Engineer: The target is a small CPxCG-related zinc finger protein from Halalkalicoccus: MPTYALTPIEDLGIEIDRDDPEITILVGEPDMESFVEGGGDTTYVCGDCGATILKDVERGAIGNLGFECIGCGTVLYLPAHDD

The starting design is an antibody Fv: VH: EVKLHQSGAELVNPGASVKISCKAPGYTFTNQNIEWVKQRPGHGLEWIGEIDPKNGKANYNEKFKDKATFTADTSSNTAYMQLSSLTSDDSAVYYCAKPMFHYWGQGTTVTVSS VL: DIELTQSPSSMYASLGERVTITCKASQDILNALNWFQQKPGKSPKTLIYHTSKLMDGVPSRFSGSGSGQDYSLIISSLEFEDMGIYYCLQLFLFPRTFGGGTKLELK

How does it sit?

Analyst: All structures and binding changes here are computed predictions, not measurements. Binder residues are marked VH or VL, and numbering is sequential along each chain.

In CDR-L3, VL Phe92, Leu93 and Phe94 gather around target Ile62, while VL Leu30 lies against target Leu26 and Phe35. VH Pro99 and Met100 cover target Glu22 through Thr24, and VH Glu50 hydrogen-bonds to target Asn64.

Engineer: VH Gln32, in CDR-H1, rests against target Ile23. Could Gln32Lys cost the binder some grip?

Analyst: No, the predicted grip stays about as before. Lysine keeps that contact and adds a salt bridge to target Glu22, perhaps only repaying the cost of taking both charges out of water. The starting design remains the parent.

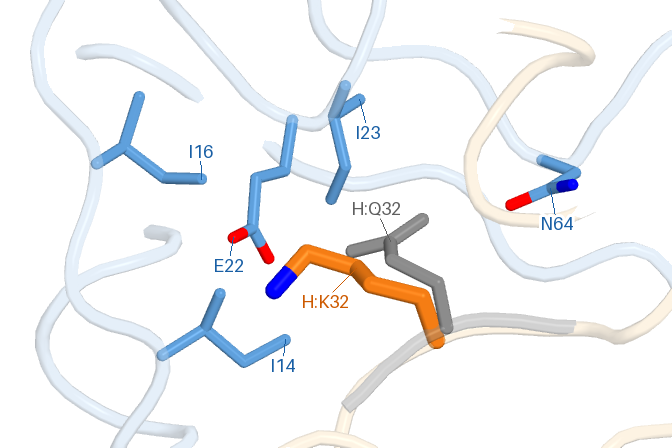
VH Gln32Lys near target Glu22 and Ile23, with the old side chain gray, the new one orange and target residues blue. The close-ups each come from a single predicted structure, whose polar contacts are dashed; only those that persist from model to model count as bonds in the text.

Engineer: VH Asn33, in CDR-H1, grazes target Asn64 and Ala80. Would Asn33Leu be an upgrade?

Analyst: No, a predicted downgrade. The variant has no reliable modelled placement, so a preference for a small polar residue here is only a guess.

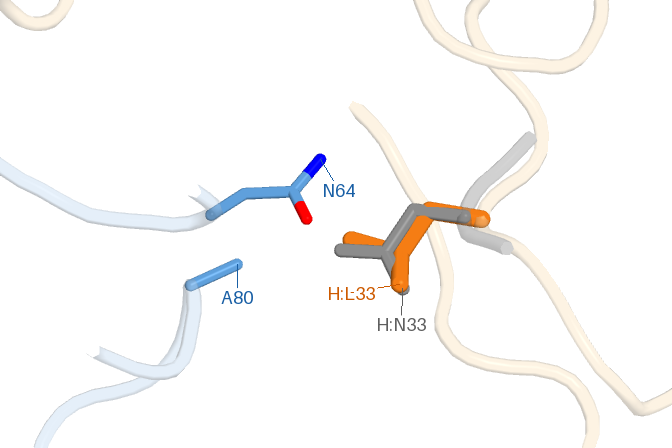
VH Asn33Leu beside target Asn64 and Ala80.

Engineer: VH Ala58, in CDR-H2, just brushes target His81. Ala58Thr would impair recognition: true?

Analyst: True, modelled recognition is impaired. Threonine makes the same faint contact, but VH Glu50 loses its hydrogen bond to target Asn64, suggesting an indirect disturbance.

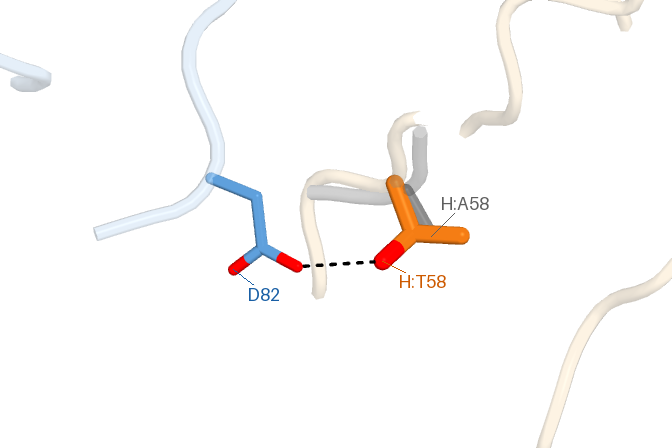
VH Ala58Thr near target Asp82.

Engineer: VH Thr30, in CDR-H1, has no lasting contact with the target. Is the effect of Thr30Lys on affinity positive, negative or null?

Analyst: Positive, as predicted, and this variant becomes the parent. Lysine makes no lasting contact either, so contacts don't explain the gain. Long-range attraction to this acidic target is one possibility.

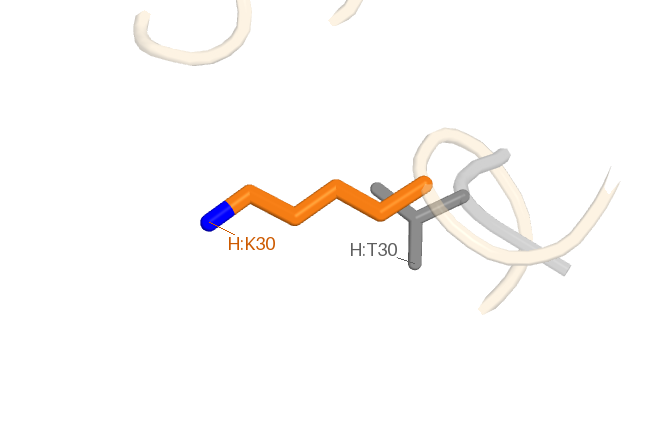
VH Thr30Lys, with no target residue close enough to draw.

Engineer: VH Glu50, in CDR-H2, hydrogen-bonds to target Asn64. Evaluate Glu50Gln: better binder, worse or equivalent?

Analyst: A far worse binder in the prediction, with no dependable docking arrangement. Glutamine is nearly the same size but neutral, which suggests the carboxylate matters.

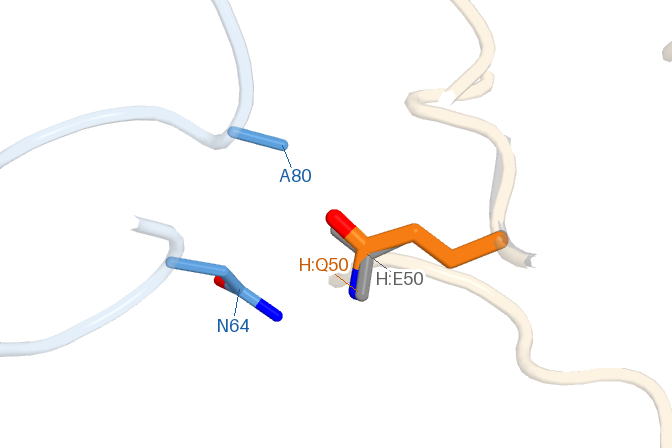
VH Glu50Gln, laid onto the earlier design's pose, beside target Asn64 and Ala80.

Engineer: Back to VH Asn33, at the fringe of target Asn64 and Ala80. Could Asn33Arg cost some grip?

Analyst: Yes, the predicted grip loosens greatly, and the binder's placement is uncertain. With leucine also losing ground, this position may lack room for larger side chains.

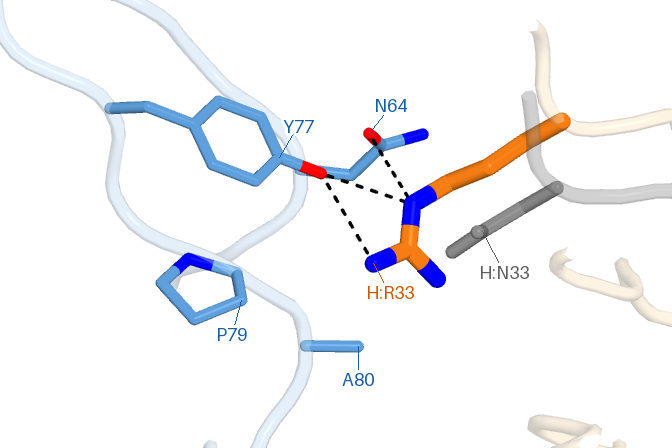
VH Asn33Arg with target Asn64, Tyr77, Pro79 and Ala80.

Engineer: VL Leu93, in CDR-L3, leans on target Ile62. Suppose someone swaps in Leu93Tyr. Is that an upgrade?

Analyst: Yes, a large predicted upgrade, and the new parent. Tyrosine covers both target Ala61 and Ile62, and its broad ring probably suits that loop. Other contacts shift too: VH Asn33 settles against target Asn64, VL Leu30 trades target Leu26 for Val36, and VL His50 exchanges a hydrogen bond to the target's Ile25 backbone for contact with Thr24.

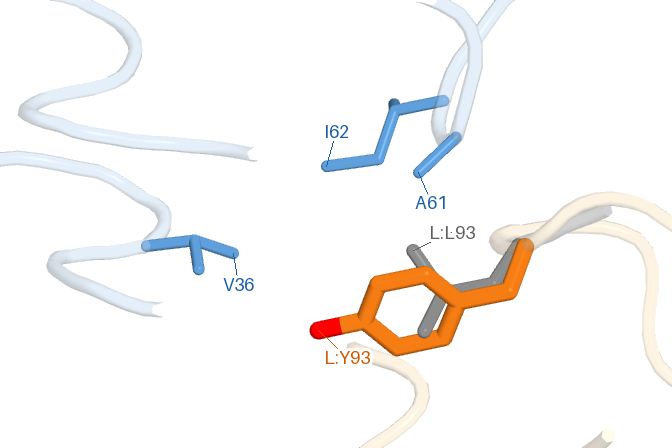
VL Leu93Tyr with target Val36, Ala61 and Ile62.

Engineer: VL Tyr93 now spans target Ala61 and Ile62. Tyr93Val would impair recognition: true?

Analyst: True, predicted recognition suffers badly. Valine hardly reaches either residue, and losses elsewhere include the VH Glu50 hydrogen bond. Across valine, leucine and tyrosine, reach and surface area seem to count.

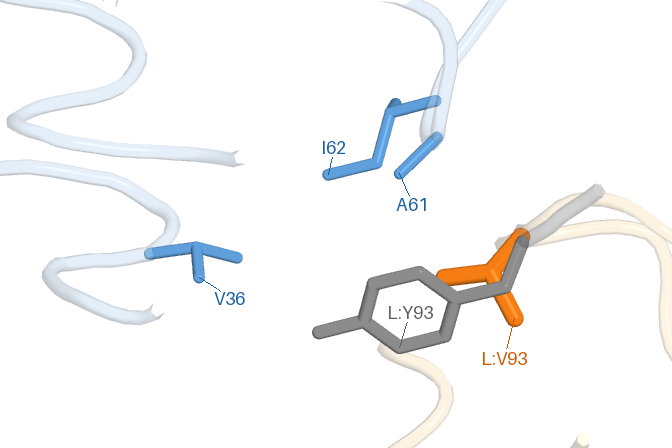
VL Tyr93Val with target Val36, Ala61 and Ile62.

Engineer: In this parent, VH Glu50 hydrogen-bonds to target Asn64 and nestles against it and Ala80. Is the effect of Glu50His positive, negative or null?

Analyst: Negative for computed affinity. Histidine keeps only target Ala80, and VH Asn33 also loses its contact with target Asn64. Like glutamine, it apparently cannot replace the carboxylate.

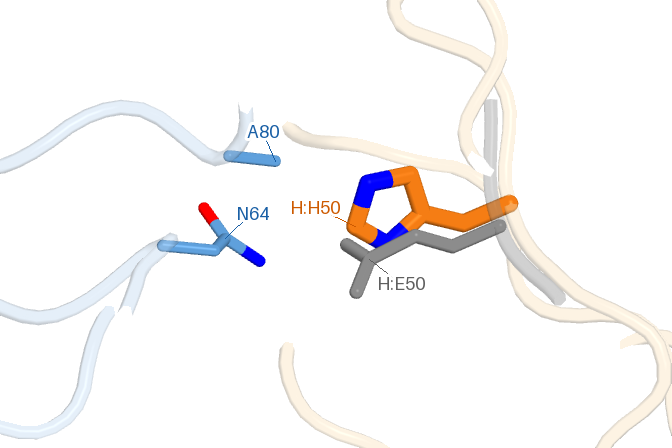
VH Glu50His beside target Asn64 and Ala80.

Engineer: VL Leu91, in CDR-L3, skims target Thr24 and Leu65. Evaluate Leu91Phe: better, worse or equivalent?

Analyst: About equivalent in the prediction, so the parent stays. The ring meets both residues, and VL Tyr49 gains a hydrogen bond to the target's Asp19 backbone. However, VH Glu50 loses target Asn64 and VH Met100 loses target Ile23, so the changes may cancel.

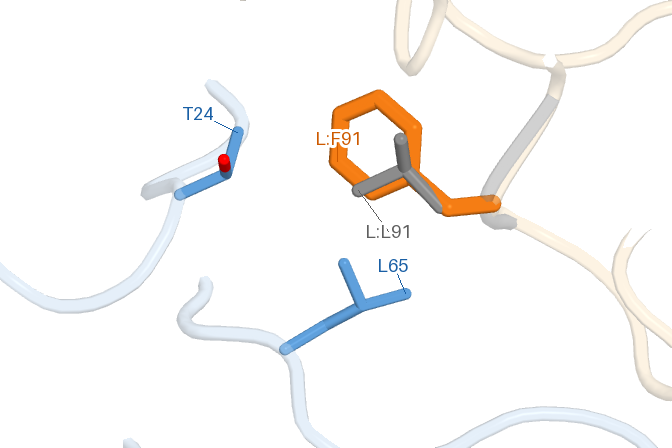
VL Leu91Phe with target Thr24 and Leu65.

Engineer: Starting from that same lightly touching VL leucine, could Leu91Trp cost some grip?

Analyst: Yes, the modelled grip loosens sharply. Tryptophan reaches target Thr24, Leu26 and Leu65, while VH Met100 again loses target Ile23. The contacts don't explain so large a drop, though the double ring may exceed the space that accommodates phenylalanine.

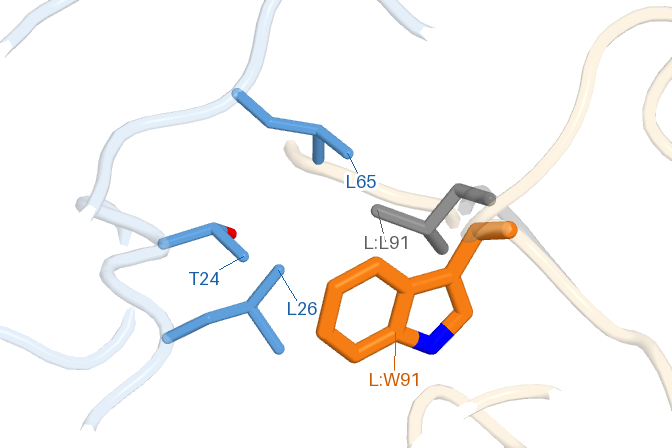
VL Leu91Trp with target Thr24, Leu26 and Leu65.

Engineer: VL Phe94, in CDR-L3, lies along target Ala61, Ile62, Gly63 and Ala80, with a backbone-to-backbone hydrogen bond to Ala61. Would Phe94Leu be an upgrade?

Analyst: No, a downgrade is predicted. Leucine retains all those contacts, though VH Glu50 sits less snugly against target Asn64. A flat ring may cover this stretch more closely.

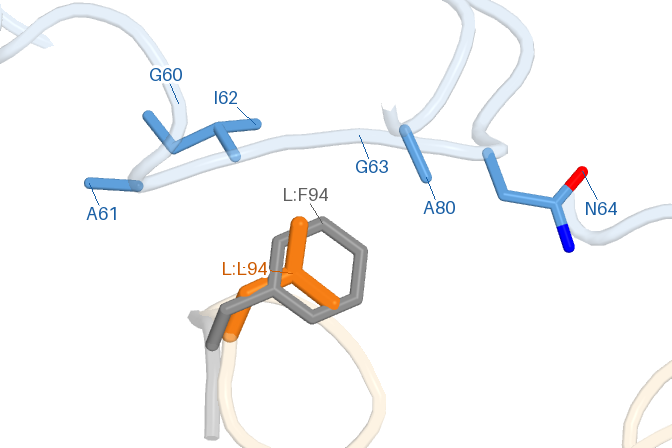
VL Phe94Leu with target Gly60 through Asn64 and Ala80.

Engineer: VH Met100, in CDR-H3, presses against target Ile23 and Thr24. Met100Gly would impair recognition: true?

Analyst: True, and severely so in the prediction. Glycine only grazes target Glu22, while VH Asn33, VH Pro99 and VL Tyr93 also lose contacts. Removing the hydrophobic side chain probably leaves a gap over the target's strand.

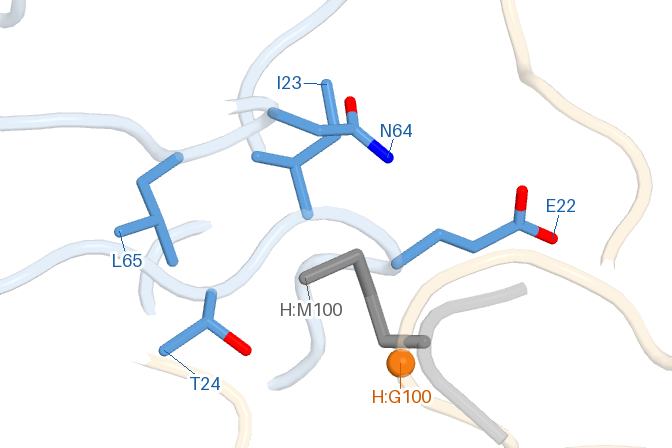
VH Met100Gly with target Glu22, Ile23 and Thr24.

Engineer: VL Ala32, in CDR-L1, scarcely reaches target Leu26. Is the effect of Ala32Val positive, negative or null?

Analyst: Positive for predicted affinity, making this the parent. Valine contacts target Thr24 and Leu26, its extra methyl groups plausibly filling a small hollow. VL Leu30 regains target Leu26 and VH Asn59 meets target Ala80, although VH Glu50 fits less closely against target Asn64.

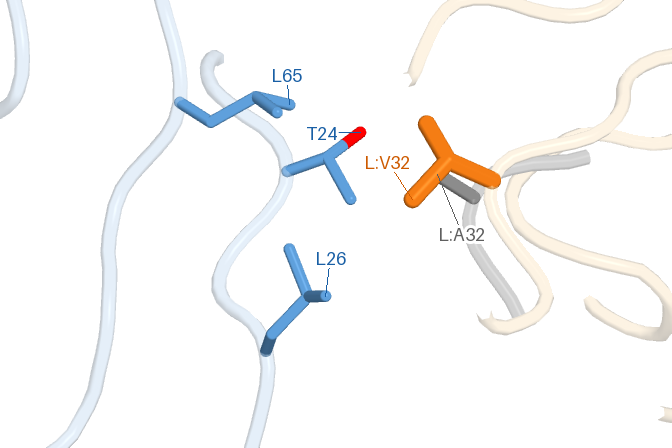
VL Ala32Val with target Thr24, Leu26 and Leu65.

Engineer: VH Ala58 still brushes target His81. Evaluate Ala58Thr on this parent: better, worse or equivalent?

Analyst: Roughly equivalent as modelled, and not carried forward. The faint contact persists, and this time the VH Glu50 hydrogen bond survives. The mutation's earlier cost seems to depend on its background.

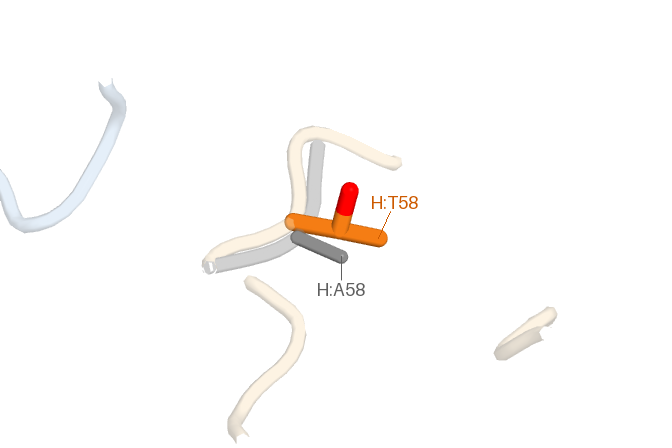
VH Ala58Thr, with no target residue near enough to draw.

Engineer: VL Phe92, in CDR-L3, sits among target Leu26, Val36, Ile62, Leu65 and Phe67. Could Phe92Tyr cost some grip?

Analyst: Yes, the predicted grip is much looser. Tyrosine keeps all those neighbours except target Phe67. The likely penalty is burying a polar hydroxyl in a hydrophobic pocket without a hydrogen-bond partner.

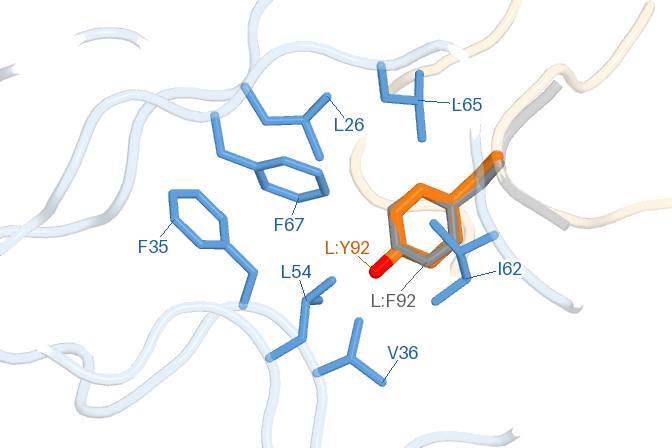
VL Phe92Tyr among target Leu26, Val36, Ile62, Leu65 and Phe67.

Engineer: VH Pro99, in CDR-H3, rests on target Glu22. Would Pro99Gly be an upgrade?

Analyst: No, the prediction is more of a wash, so proline stays. Glycine hardly touches target Glu22, but VH His102 picks it up, VH Lys54 reaches target Ile14, and VL Val32 meets target Leu65, possibly compensating.

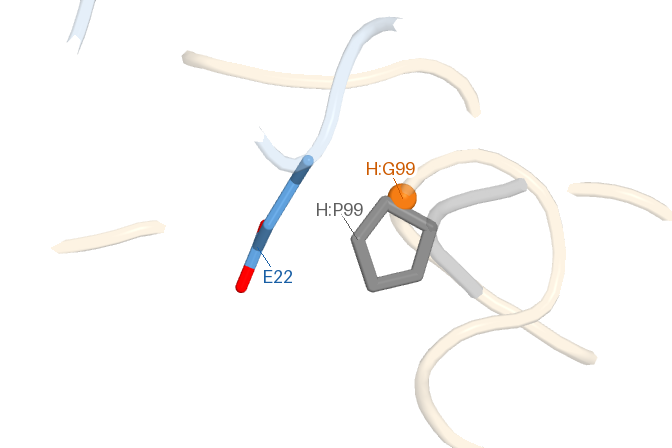
VH Pro99Gly beside target Glu22.

Engineer: Which design comes out best overall?

Analyst: VH Thr30Lys + VL Leu93Tyr + VL Ala32Val, which has a confidently modelled interface and is predicted to bind far better than the start: VH: EVKLHQSGAELVNPGASVKISCKAPGYTFKNQNIEWVKQRPGHGLEWIGEIDPKNGKANYNEKFKDKATFTADTSSNTAYMQLSSLTSDDSAVYYCAKPMFHYWGQGTTVTVSS VL: DIELTQSPSSMYASLGERVTITCKASQDILNVLNWFQQKPGKSPKTLIYHTSKLMDGVPSRFSGSGSGQDYSLIISSLEFEDMGIYYCLQLFYFPRTFGGGTKLELK

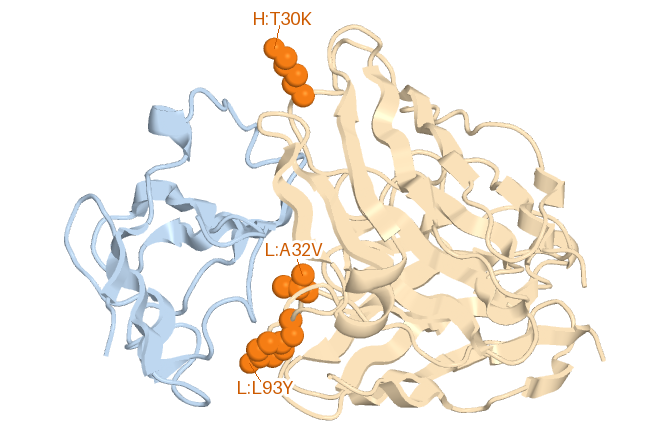
The final complex, target pale blue and binder pale orange, with side chains that differ from the start as orange spheres.

Engineer: What does this target want from a binder?

Analyst: The predictions favor an aromatic CDR-L3: VL Phe92 in the hydrophobic pocket, with VL Tyr93 and Phe94 over the loop around target Ile62. Along the target's Ile23 to Leu26 strand, they favor the long hydrophobic VH Met100 and the compact VL Val32. Near target Asn64, they prefer acidic VH Glu50 and small, polar VH Asn33. VH Lys30 helps without steady contact.

They argue against adding a hydroxyl at VL 92, shrinking VL 93, VL 94 or VH 100, removing the charge at VH 50, enlarging VH 33, or putting tryptophan at VL 91. Extra contacts alone do not guarantee better predicted binding, especially when they displace existing ones.